Mutations in a nanobody designed against ribosomal protein bS6

The starting design is a nanobody (VHH) that sits across the strands and a neighboring helix of the small ribosomal subunit protein bS6 from Ehrlichia ruminantium. All structures and outcomes described here come from computer modelling, with no experimental check. Residues are numbered sequentially along each chain, not by an antibody scheme.

Target sequence: MPLYEFTFIAQQGLTQYELEGLVKGLSSLLTKNGAELLKYEYWGLLDFAYAIDKMNKGHYCMMYIRSSSTSMDEFKRKVRLNEDVLRFLCLKRDKLPEGDSLMVQASQA

Starting nanobody: QVQLVESGGGLVQPGGSLRLSCAASRSISNIYLAGWYRQAPGKERESVASHIGGSAKGYADSVKGRFTISRDNAKNTVYLQMNSLKPEDTAVYYCTTRDVMRGGESWGQGTQVTVSS

Backbone model:
Amino acid sequence: MPLYEFTFIAQQGLTQYELEGLVKGLSSLLTKNGAELLKYEYWGLLDFAYAIDKMNKGHYCMMYIRSSSTSMDEFKRKVRLNEDVLRFLCLKRDKLPEGDSLMVQASQA
Amino acid sequence: QVQLVESGGGLVQPGGSLRLSCAASRSISNIYLAGWYRQAPGKERESVASHIGGSAKGYADSVKGRFTISRDNAKNTVYLQMNSLKPEDTAVYYCTTRDVMRGGESWGQGTQVTVSS
């Protein structure tokens, strides 16, 4: 099955508890359709390079997902309806990277 | 469809400096991630530096303190300042961007950096 890097930005007003709930909800949605969440990284509450809906920060989150393209399309459709997710980007990947990405390091600067 | 063109590579002696530029064909002000990757012959492509959101930056451990990523939105350009270069920095360096508004990832064709005495 294909591998996807799914990055999303959640609205800045979510508490830690609410963000964890969002992530668990998205993970549940994946497994219901036979997809598998392989890796999750939280990149932090980071400034935008530009304003999104008059906000200047967002929670940057990344998932590596093994899924059929059909299941991934359905996942994206449902994520698009979620009011707490401002933006997302889904990229097909050849392999799961080892270790933490530079984006985890960037969130600590 | 952002086109990215890298420049500024070349041959330099160990300890030298180079500044790589990545010119974008469109405004980069909406890009949430800009980055530099490198690939040496026979090796996998590796991430070197990332610029995320407005100001957050990350670097591979092998280049921390020597390389600096920056961006100039007015010039639609991303830079990599490379100081104290070592032979192990020899690679083709690729610029990449991710844009959530247009939905995509773009890569340049690469610029060769060779560090040799």
């Amino acid at each position: 099955m294909p591998l996807y890097e799914f990055t999303f930005i959640a609205q800045q007003g979510l508490t830690q508890y609410e963000l964890e709930g969002l992530v668990k909800g998205l993970s549940s949605l994946l497994t219901k359709n036979g997809a598998e969440l392989l890796k999750y990284e939280y990149w932090g509450l980071l400034d935008f390079a530009y304003a999104i809906d008059k906000m200047n920060k967002g929670h940057y989150c990344m998932m590596y997902i093994r899924s059929s393209s059909t299941s991934m399309d359905e996942f994206k459709r449902k994520v698009r309806l979620n009011e707490d997710v401002l933006r997302f980007l889904c990229l097909k990947r050849d392999k799961l990277p080892e270790g933490d990405s530079l984006m985890v390091q960037a969130s600590q600067a | 469809q952002v086109q990215l063109v890298e420049s500024g590579g070349g041959l330099v002696q160990p300890g030298g400096s180079l500044r790589l530029s990545c010119a974008a064909s469109r405004s980069i002000s909406n890009i949430y991630l800009a980055g530099w990757y490198r690939q040496a012959p026979g090796k996998e492509r590796e991430s070197v530096a990332s610029h995320i959101g407005g100001s957050a930056k990350g670097y591979a451990d092998s280049v921390k303190g020597r390389f600096t990523i920056s961006r100039d939105n007015a010039k639609n350009t991303v830079y990599l300042q490379m100081n104290s270069l070592k032979p192990e920095d020899t690679a083709v360096y690729y610029c990449t961007t991710r844009d959530v508004m247009r939905g995509g990832e773009s890569w340049g064709q690469g610029t060769q950096v060779t560090v040799s005495s």

The binder's CDR1 sets N30 against target Y50, Y32 against T7, Y60 and L89, and L33 against M103. In CDR2, I52 lies among target L46, Y60 and M103, and G54 shares a backbone hydrogen bond with D47. In CDR3, V100 and M101 rest on target R87, while R98 and E105 form salt bridges with target E5 and R93. The framework adds S47 against target L102 and E44 paired with target K95.

Trial 1 combines S50V, M101I and G104T, and predicted affinity increases. In CDR2, V50 settles against the target's helix residues L102 and M103, which serine only grazed, plausibly because valine better suits that nonpolar surface. In CDR3, I101 keeps target R87 and adds Y50, while T104, like the glycine, only brushes L89. No single mutation can be credited here, and all three enter the running best.

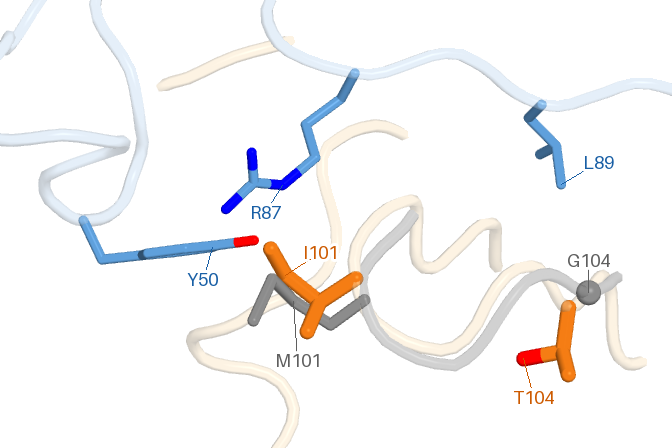
M101I and G104T beside target Y50, R87 and L89, with old side chains in gray, new ones in orange and target residues in blue. Only one of the repeated predictions is pictured each time, with dashes for its possible hydrogen bonds; some don't hold up in repeat predictions, and the text doesn't count them.

Trial 2 makes E105L in CDR3, which is predicted to be severely damaging. The glutamate lay against target L91 and paired with R93, and with leucine the complex can no longer be modelled reliably. Leucine might suit L91 but cannot balance an arginine, so the negative charge probably matters. E105 stays.

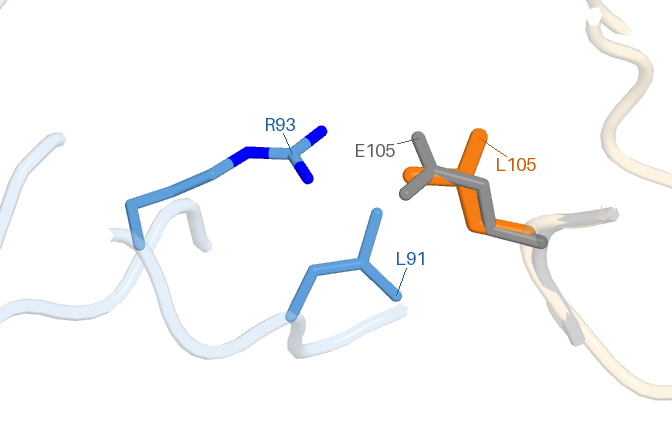
E105L laid onto the earlier design's pose, with target L91 and R93.

In trial 3, A56N in CDR2 improves predicted binding. Alanine had only glancing contact with target L46 and A106, whereas asparagine rests on A106 and hydrogen bonds to its backbone. A somewhat longer, polar side chain appears to reach this helix better. N56 is carried forward.

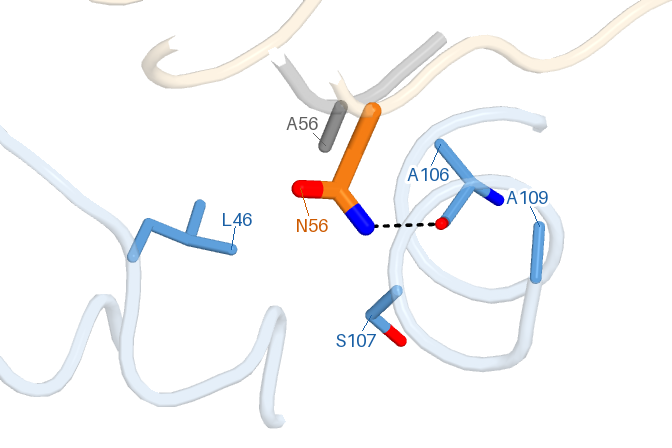
A56N with target L46, A106, S107 and A109.

Trial 4 introduces G103E in CDR3, and predicted binding is essentially unchanged. The glycine skimmed target L89, and the glutamate forms a salt bridge with target R80. The new pair brings no net benefit, perhaps because it only replaces favorable interactions with water. The running best keeps G103.

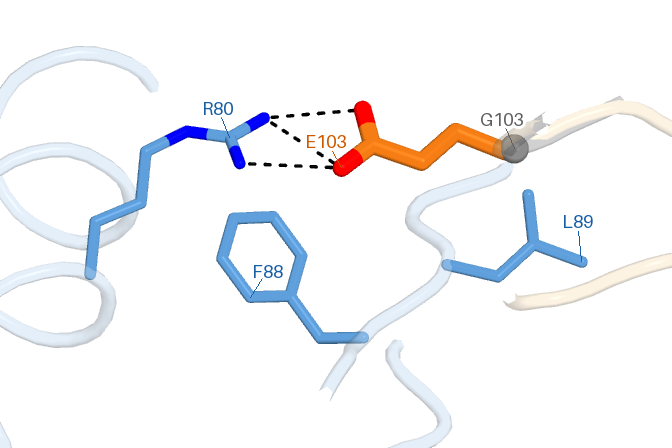
G103E with target R80, F88 and L89.

Trial 5 pairs N30G with R98Y, and predicted affinity decreases sharply. Binder N30 rested on target Y50, but glycine only grazes A49. Binder Y98 keeps target L89 and L91, adds T7 and W43, and hydrogen bonds to E5 and T7, yet it cannot form the arginine's salt bridge with E5. Nearby, binder Y32 shifts from target T7 to D47. The added contacts apparently do not repay the losses, though either mutation could be responsible. Neither is kept.

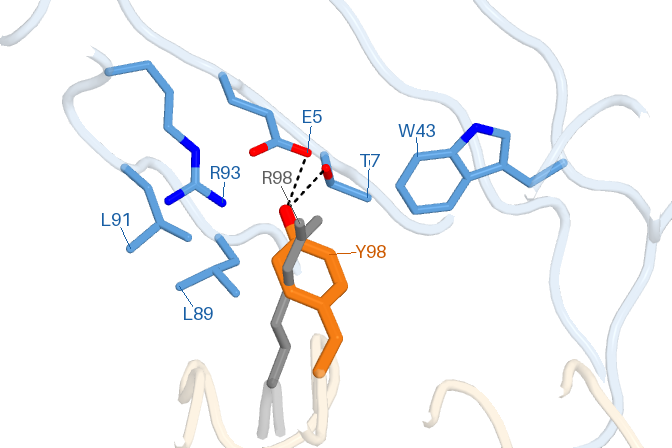
R98Y with target E5, T7, W43, L89, L91 and R93.

Trial 6 makes I52F, N56P and G103D, a set predicted to be strongly damaging. The larger F52 keeps target L46 and M103 and reaches W43, G44 and Y60, but leaves A106. Binder P56 loses the asparagine's hydrogen bond and has no lasting contact, and D103 only skims target F88, L89 and C90. A backbone hydrogen bond that the running best makes between binder Y59 and target Q105 also disappears. CDR2 seems to lose part of its hold on the helix, and the set is discarded.

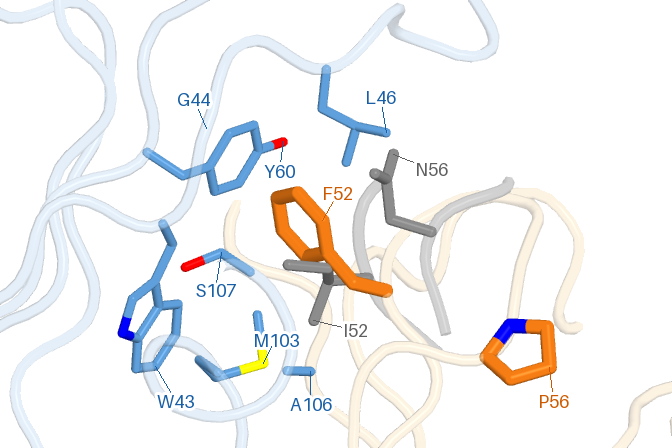
I52F and N56P with target W43, G44, L46, Y60, M103, A106 and S107.

With S29T and R98H in trial 7, predicted binding is reduced. In CDR1, T29 lies against target A49 and Y50, where serine only brushed A49. Binder H98 keeps target L89 but loses L91 and the E5 salt bridge. Histidine is shorter than arginine and mostly uncharged, which makes it the likelier cause, although the pair is not separated. Both are dropped.

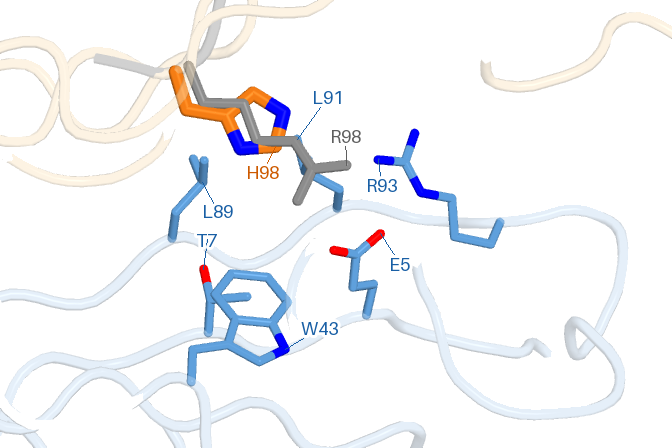
R98H with target E5, T7, W43, L89, L91 and R93.

Trial 8 combines K57F with R98F, and predicted affinity falls steeply. In CDR2, K57 had only slight contact with target A106 and A109, while R98 paired with E5. The variant has no dependable modelled position, so its contacts cannot be read. Phenylalanine again removes the charge at binder position 98, but K57F may contribute too. The running best stands.

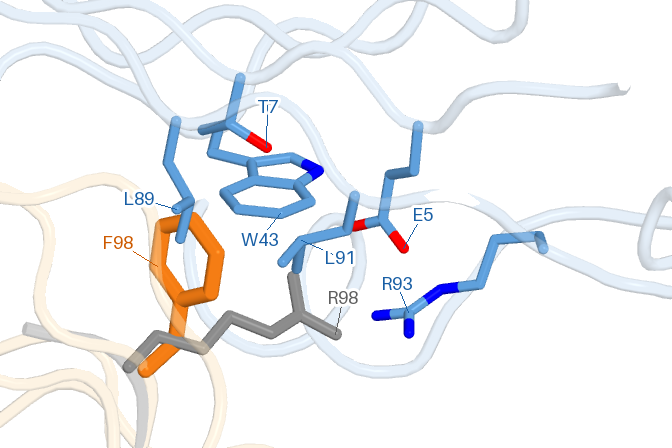
R98F laid onto the earlier design's pose, with target E5, T7, W43, L89, L91 and R93.

Trial 9 makes I52L and G54Q in CDR2, and together they are predicted to be advantageous. Binder L52 retains target L46, M103 and A106 and extends to W43 and S107, so leucine's shape may better span the space between strand and helix. Binder Q54 gives up the glycine's backbone hydrogen bond to target D47 and only lightly meets D47 and A49. Binder N56 also loses its hydrogen bond, and L33 its contact with target W43. The pair evidently outweighs these losses, and both mutations join the running best.

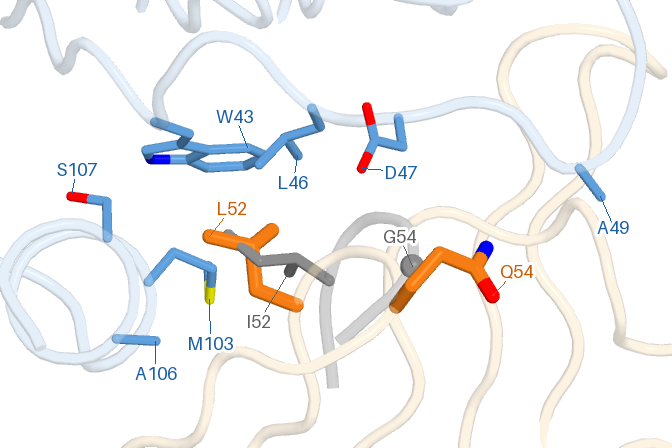
I52L and G54Q with target W43, L46, D47, A49, M103, A106 and S107.

Trial 10 restores the starting serine with V50S, and predicted affinity decreases. Valine covered target L102 and M103, while serine meets only L102. This isolates a contribution from V50 and suggests that the helix prefers a nonpolar partner. V50 is retained.

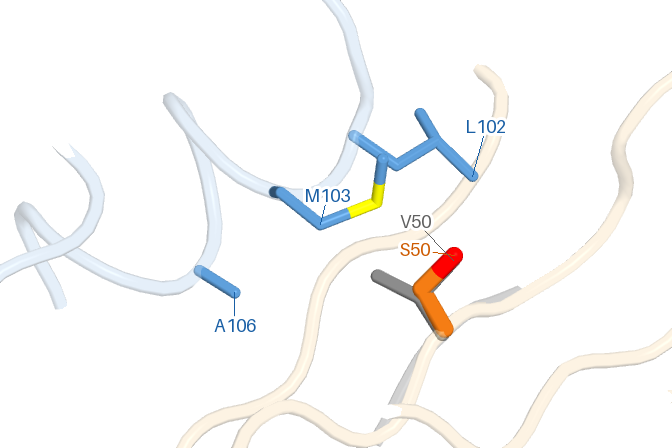
V50S with target L102, M103 and A106.

In trial 11, V50S, Q54G and N56P together greatly reduce predicted binding. Binder S50 still reaches target L102 and M103, but neither G54 nor P56 holds a stable contact, and binder L52 comes away from target A106 and S107. New contacts from binder L33, K57 and R98 do not compensate. The loss exceeds that from V50S alone, implicating at least one of the other mutations. None is kept.

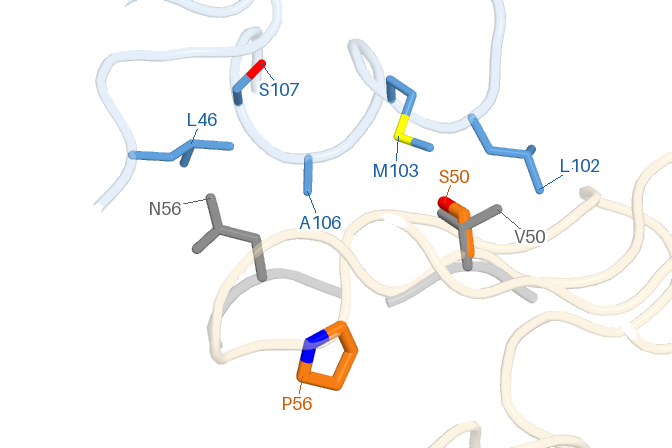
V50S and N56P with target L46, L102, M103, A106 and S107.

Trial 12 makes S27R in CDR1, which is predicted to be tolerated, with no clear gain. Serine scarcely reached target Y50, and arginine hydrogen bonds to it. Fixing a long, flexible side chain in place may cost about as much as the bond returns. S27 remains.

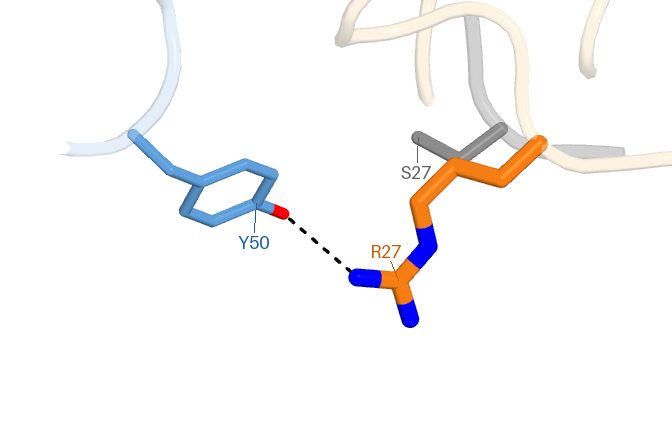
S27R with target Y50.

Trial 13 makes R98L alone, and predicted binding is reduced. Leucine lies against target T7, W43 and L89 and removes the positive charge near target R93, but it forfeits the E5 salt bridge. Binder Y32 leaves target W43 and gains hydrogen bonds to the backbone of D47 and F48, without rescuing the design. Tyrosine, histidine, phenylalanine and leucine at this position all lack arginine's firm charge and all appear in poorer designs, which points to the pairing with E5. R98 stays.

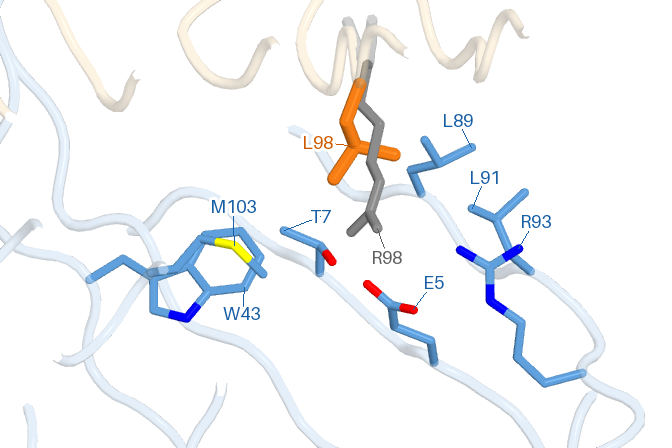
R98L with target E5, T7, W43, L89, L91, R93 and M103.

In trial 14, N56P alone is predicted to be damaging. Both residues rest on target A106, and the asparagine no longer has its hydrogen bond in the running best, so the contacts do not explain the result. Proline may constrain the CDR2 backbone unfavorably, which would also fit the earlier variants containing it. N56 is kept.

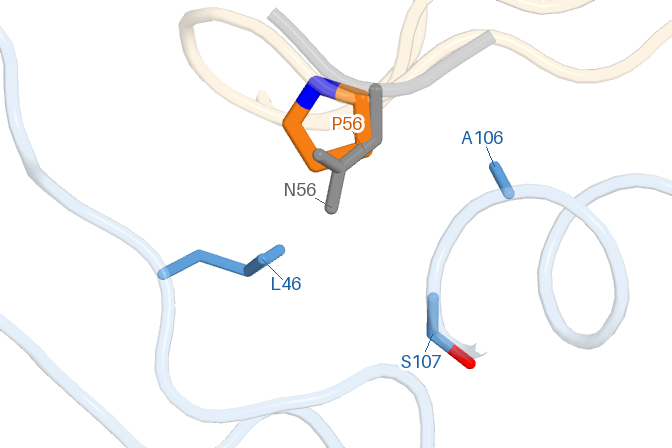
N56P with target L46, A106 and S107.

Trial 15 makes Y32T in CDR1, and predicted affinity increases. Threonine keeps target W43 and Y60 but gives up T7. Around it, binder N30 gains target F48, L33 regains W43, and R98 regains L89. The smaller side chain probably lets its neighbors settle closer to the target. T32 becomes part of the running best.

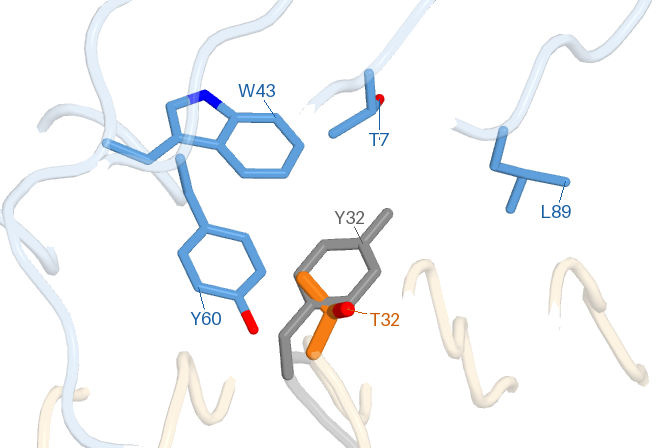
Y32T with target T7, W43, Y60 and L89.

Trial 16 repeats V50S on this new background, and predicted binding is greatly reduced. Serine still meets target L102 and M103, so the local contacts say little about the size of the loss. Farther away, binder N30 loses target F48 and A49, including a hydrogen bond to the A49 backbone, while binder I31, L52 and N56 find new contacts. Valine may help seat the whole nanobody as well as cover the helix, and it stays.

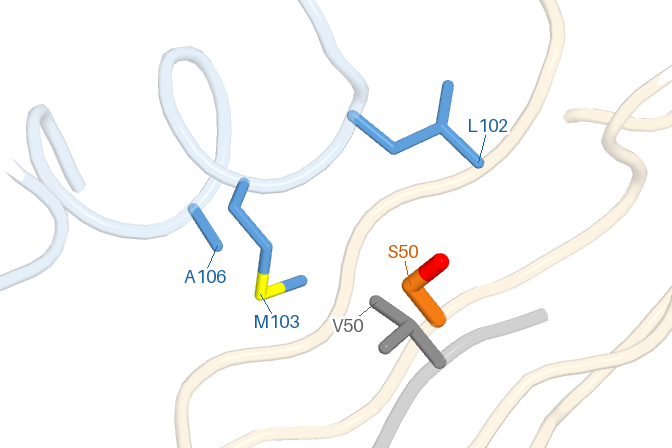
V50S with target L102, M103 and A106.

Trial 17 combines Q54S and I101M, and predicted affinity decreases. Binder Q54 now rests on target D47 and A49, whereas the shorter serine only brushes D47. Binder M101 keeps the isoleucine's contact with target I52 and adds R87. In CDR1, N30 loses target F48 and its hydrogen bond to A49, and T32 loses W43. A looser hold on this target loop is a plausible cause, though it cannot be assigned to one mutation. Both are rejected.

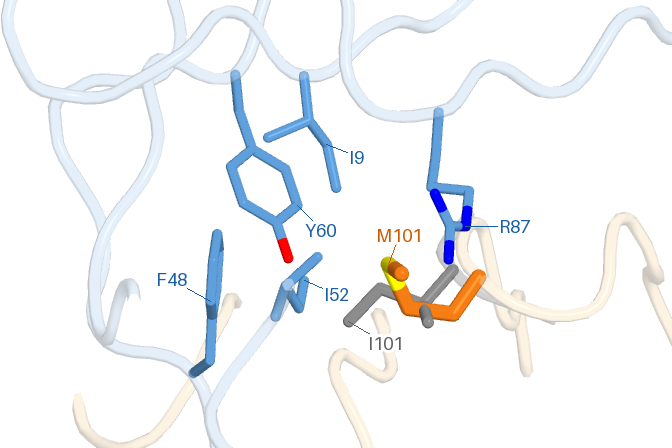
I101M with target I9, F48, I52, Y60 and R87.

Trial 18 makes S29G, Q54S and V100I, which together are predicted to be damaging. Binder G29, like the serine, only skims target A49 and Y50. Binder I100 keeps the valine's contacts with target T7, I9, R87, F88 and L89 and adds Y60. Binder S54 again gives up the glutamine's close fit to target D47 and A49, and L52 loses S107. Q54S is common to this trial and the previous one, making it a suspect, but it is not isolated. The running best is unchanged.

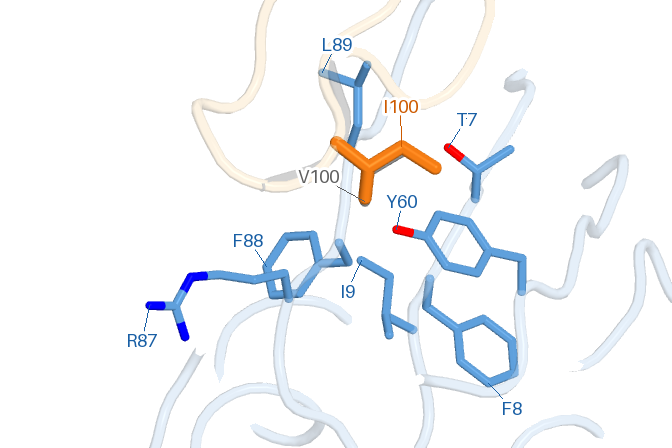
V100I with target T7, F8, I9, Y60, R87, F88 and L89.

The best design overall comes from trial 15 and carries Y32T, S50V, I52L, G54Q, A56N, M101I and G104T. Its predicted binding is far better than that of the starting design, and its interface is modelled with confidence.

Final nanobody: QVQLVESGGGLVQPGGSLRLSCAASRSISNITLAGWYRQAPGKERESVAVHLGQSNKGYADSVKGRFTISRDNAKNTVYLQMNSLKPEDTAVYYCTTRDVIRGTESWGQGTQVTVSS

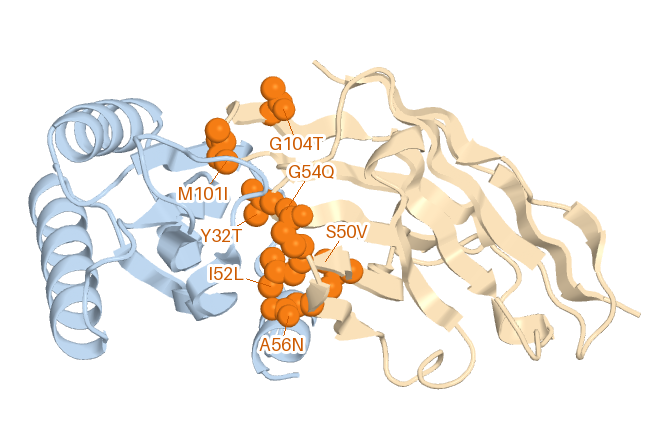
The whole final complex, with the target in pale blue, the binder in pale orange and the side chains that differ from the start as orange spheres.

Against bS6, the predictions favor a binder that combines moderate-sized nonpolar side chains with well-placed charges. On the target's helix, they favor valine at binder position 50 over L102 and M103, and asparagine at 56 beside A106. Leucine at 52 spans target W43, L46 and the helix, and glutamine at 54 meets D47 and A49, although their predicted benefit is shown only jointly. In CDR1, threonine is preferred to tyrosine at 32, against target W43 and Y60, while N30 holds the loop from F48 to Y50. In CDR3, V100 covers the target's strands, R98 supplies a positive charge for E5, and E105 a negative one for R93.

The predictions argue against removing either of those charges, placing serine at binder position 50 or putting proline at 56. Large aromatics at 52 or 98 and serine at 54 also appear only in poorer designs, though always alongside other mutations. Extra polar contacts from binder positions 27 and 103 bring no clear predicted gain.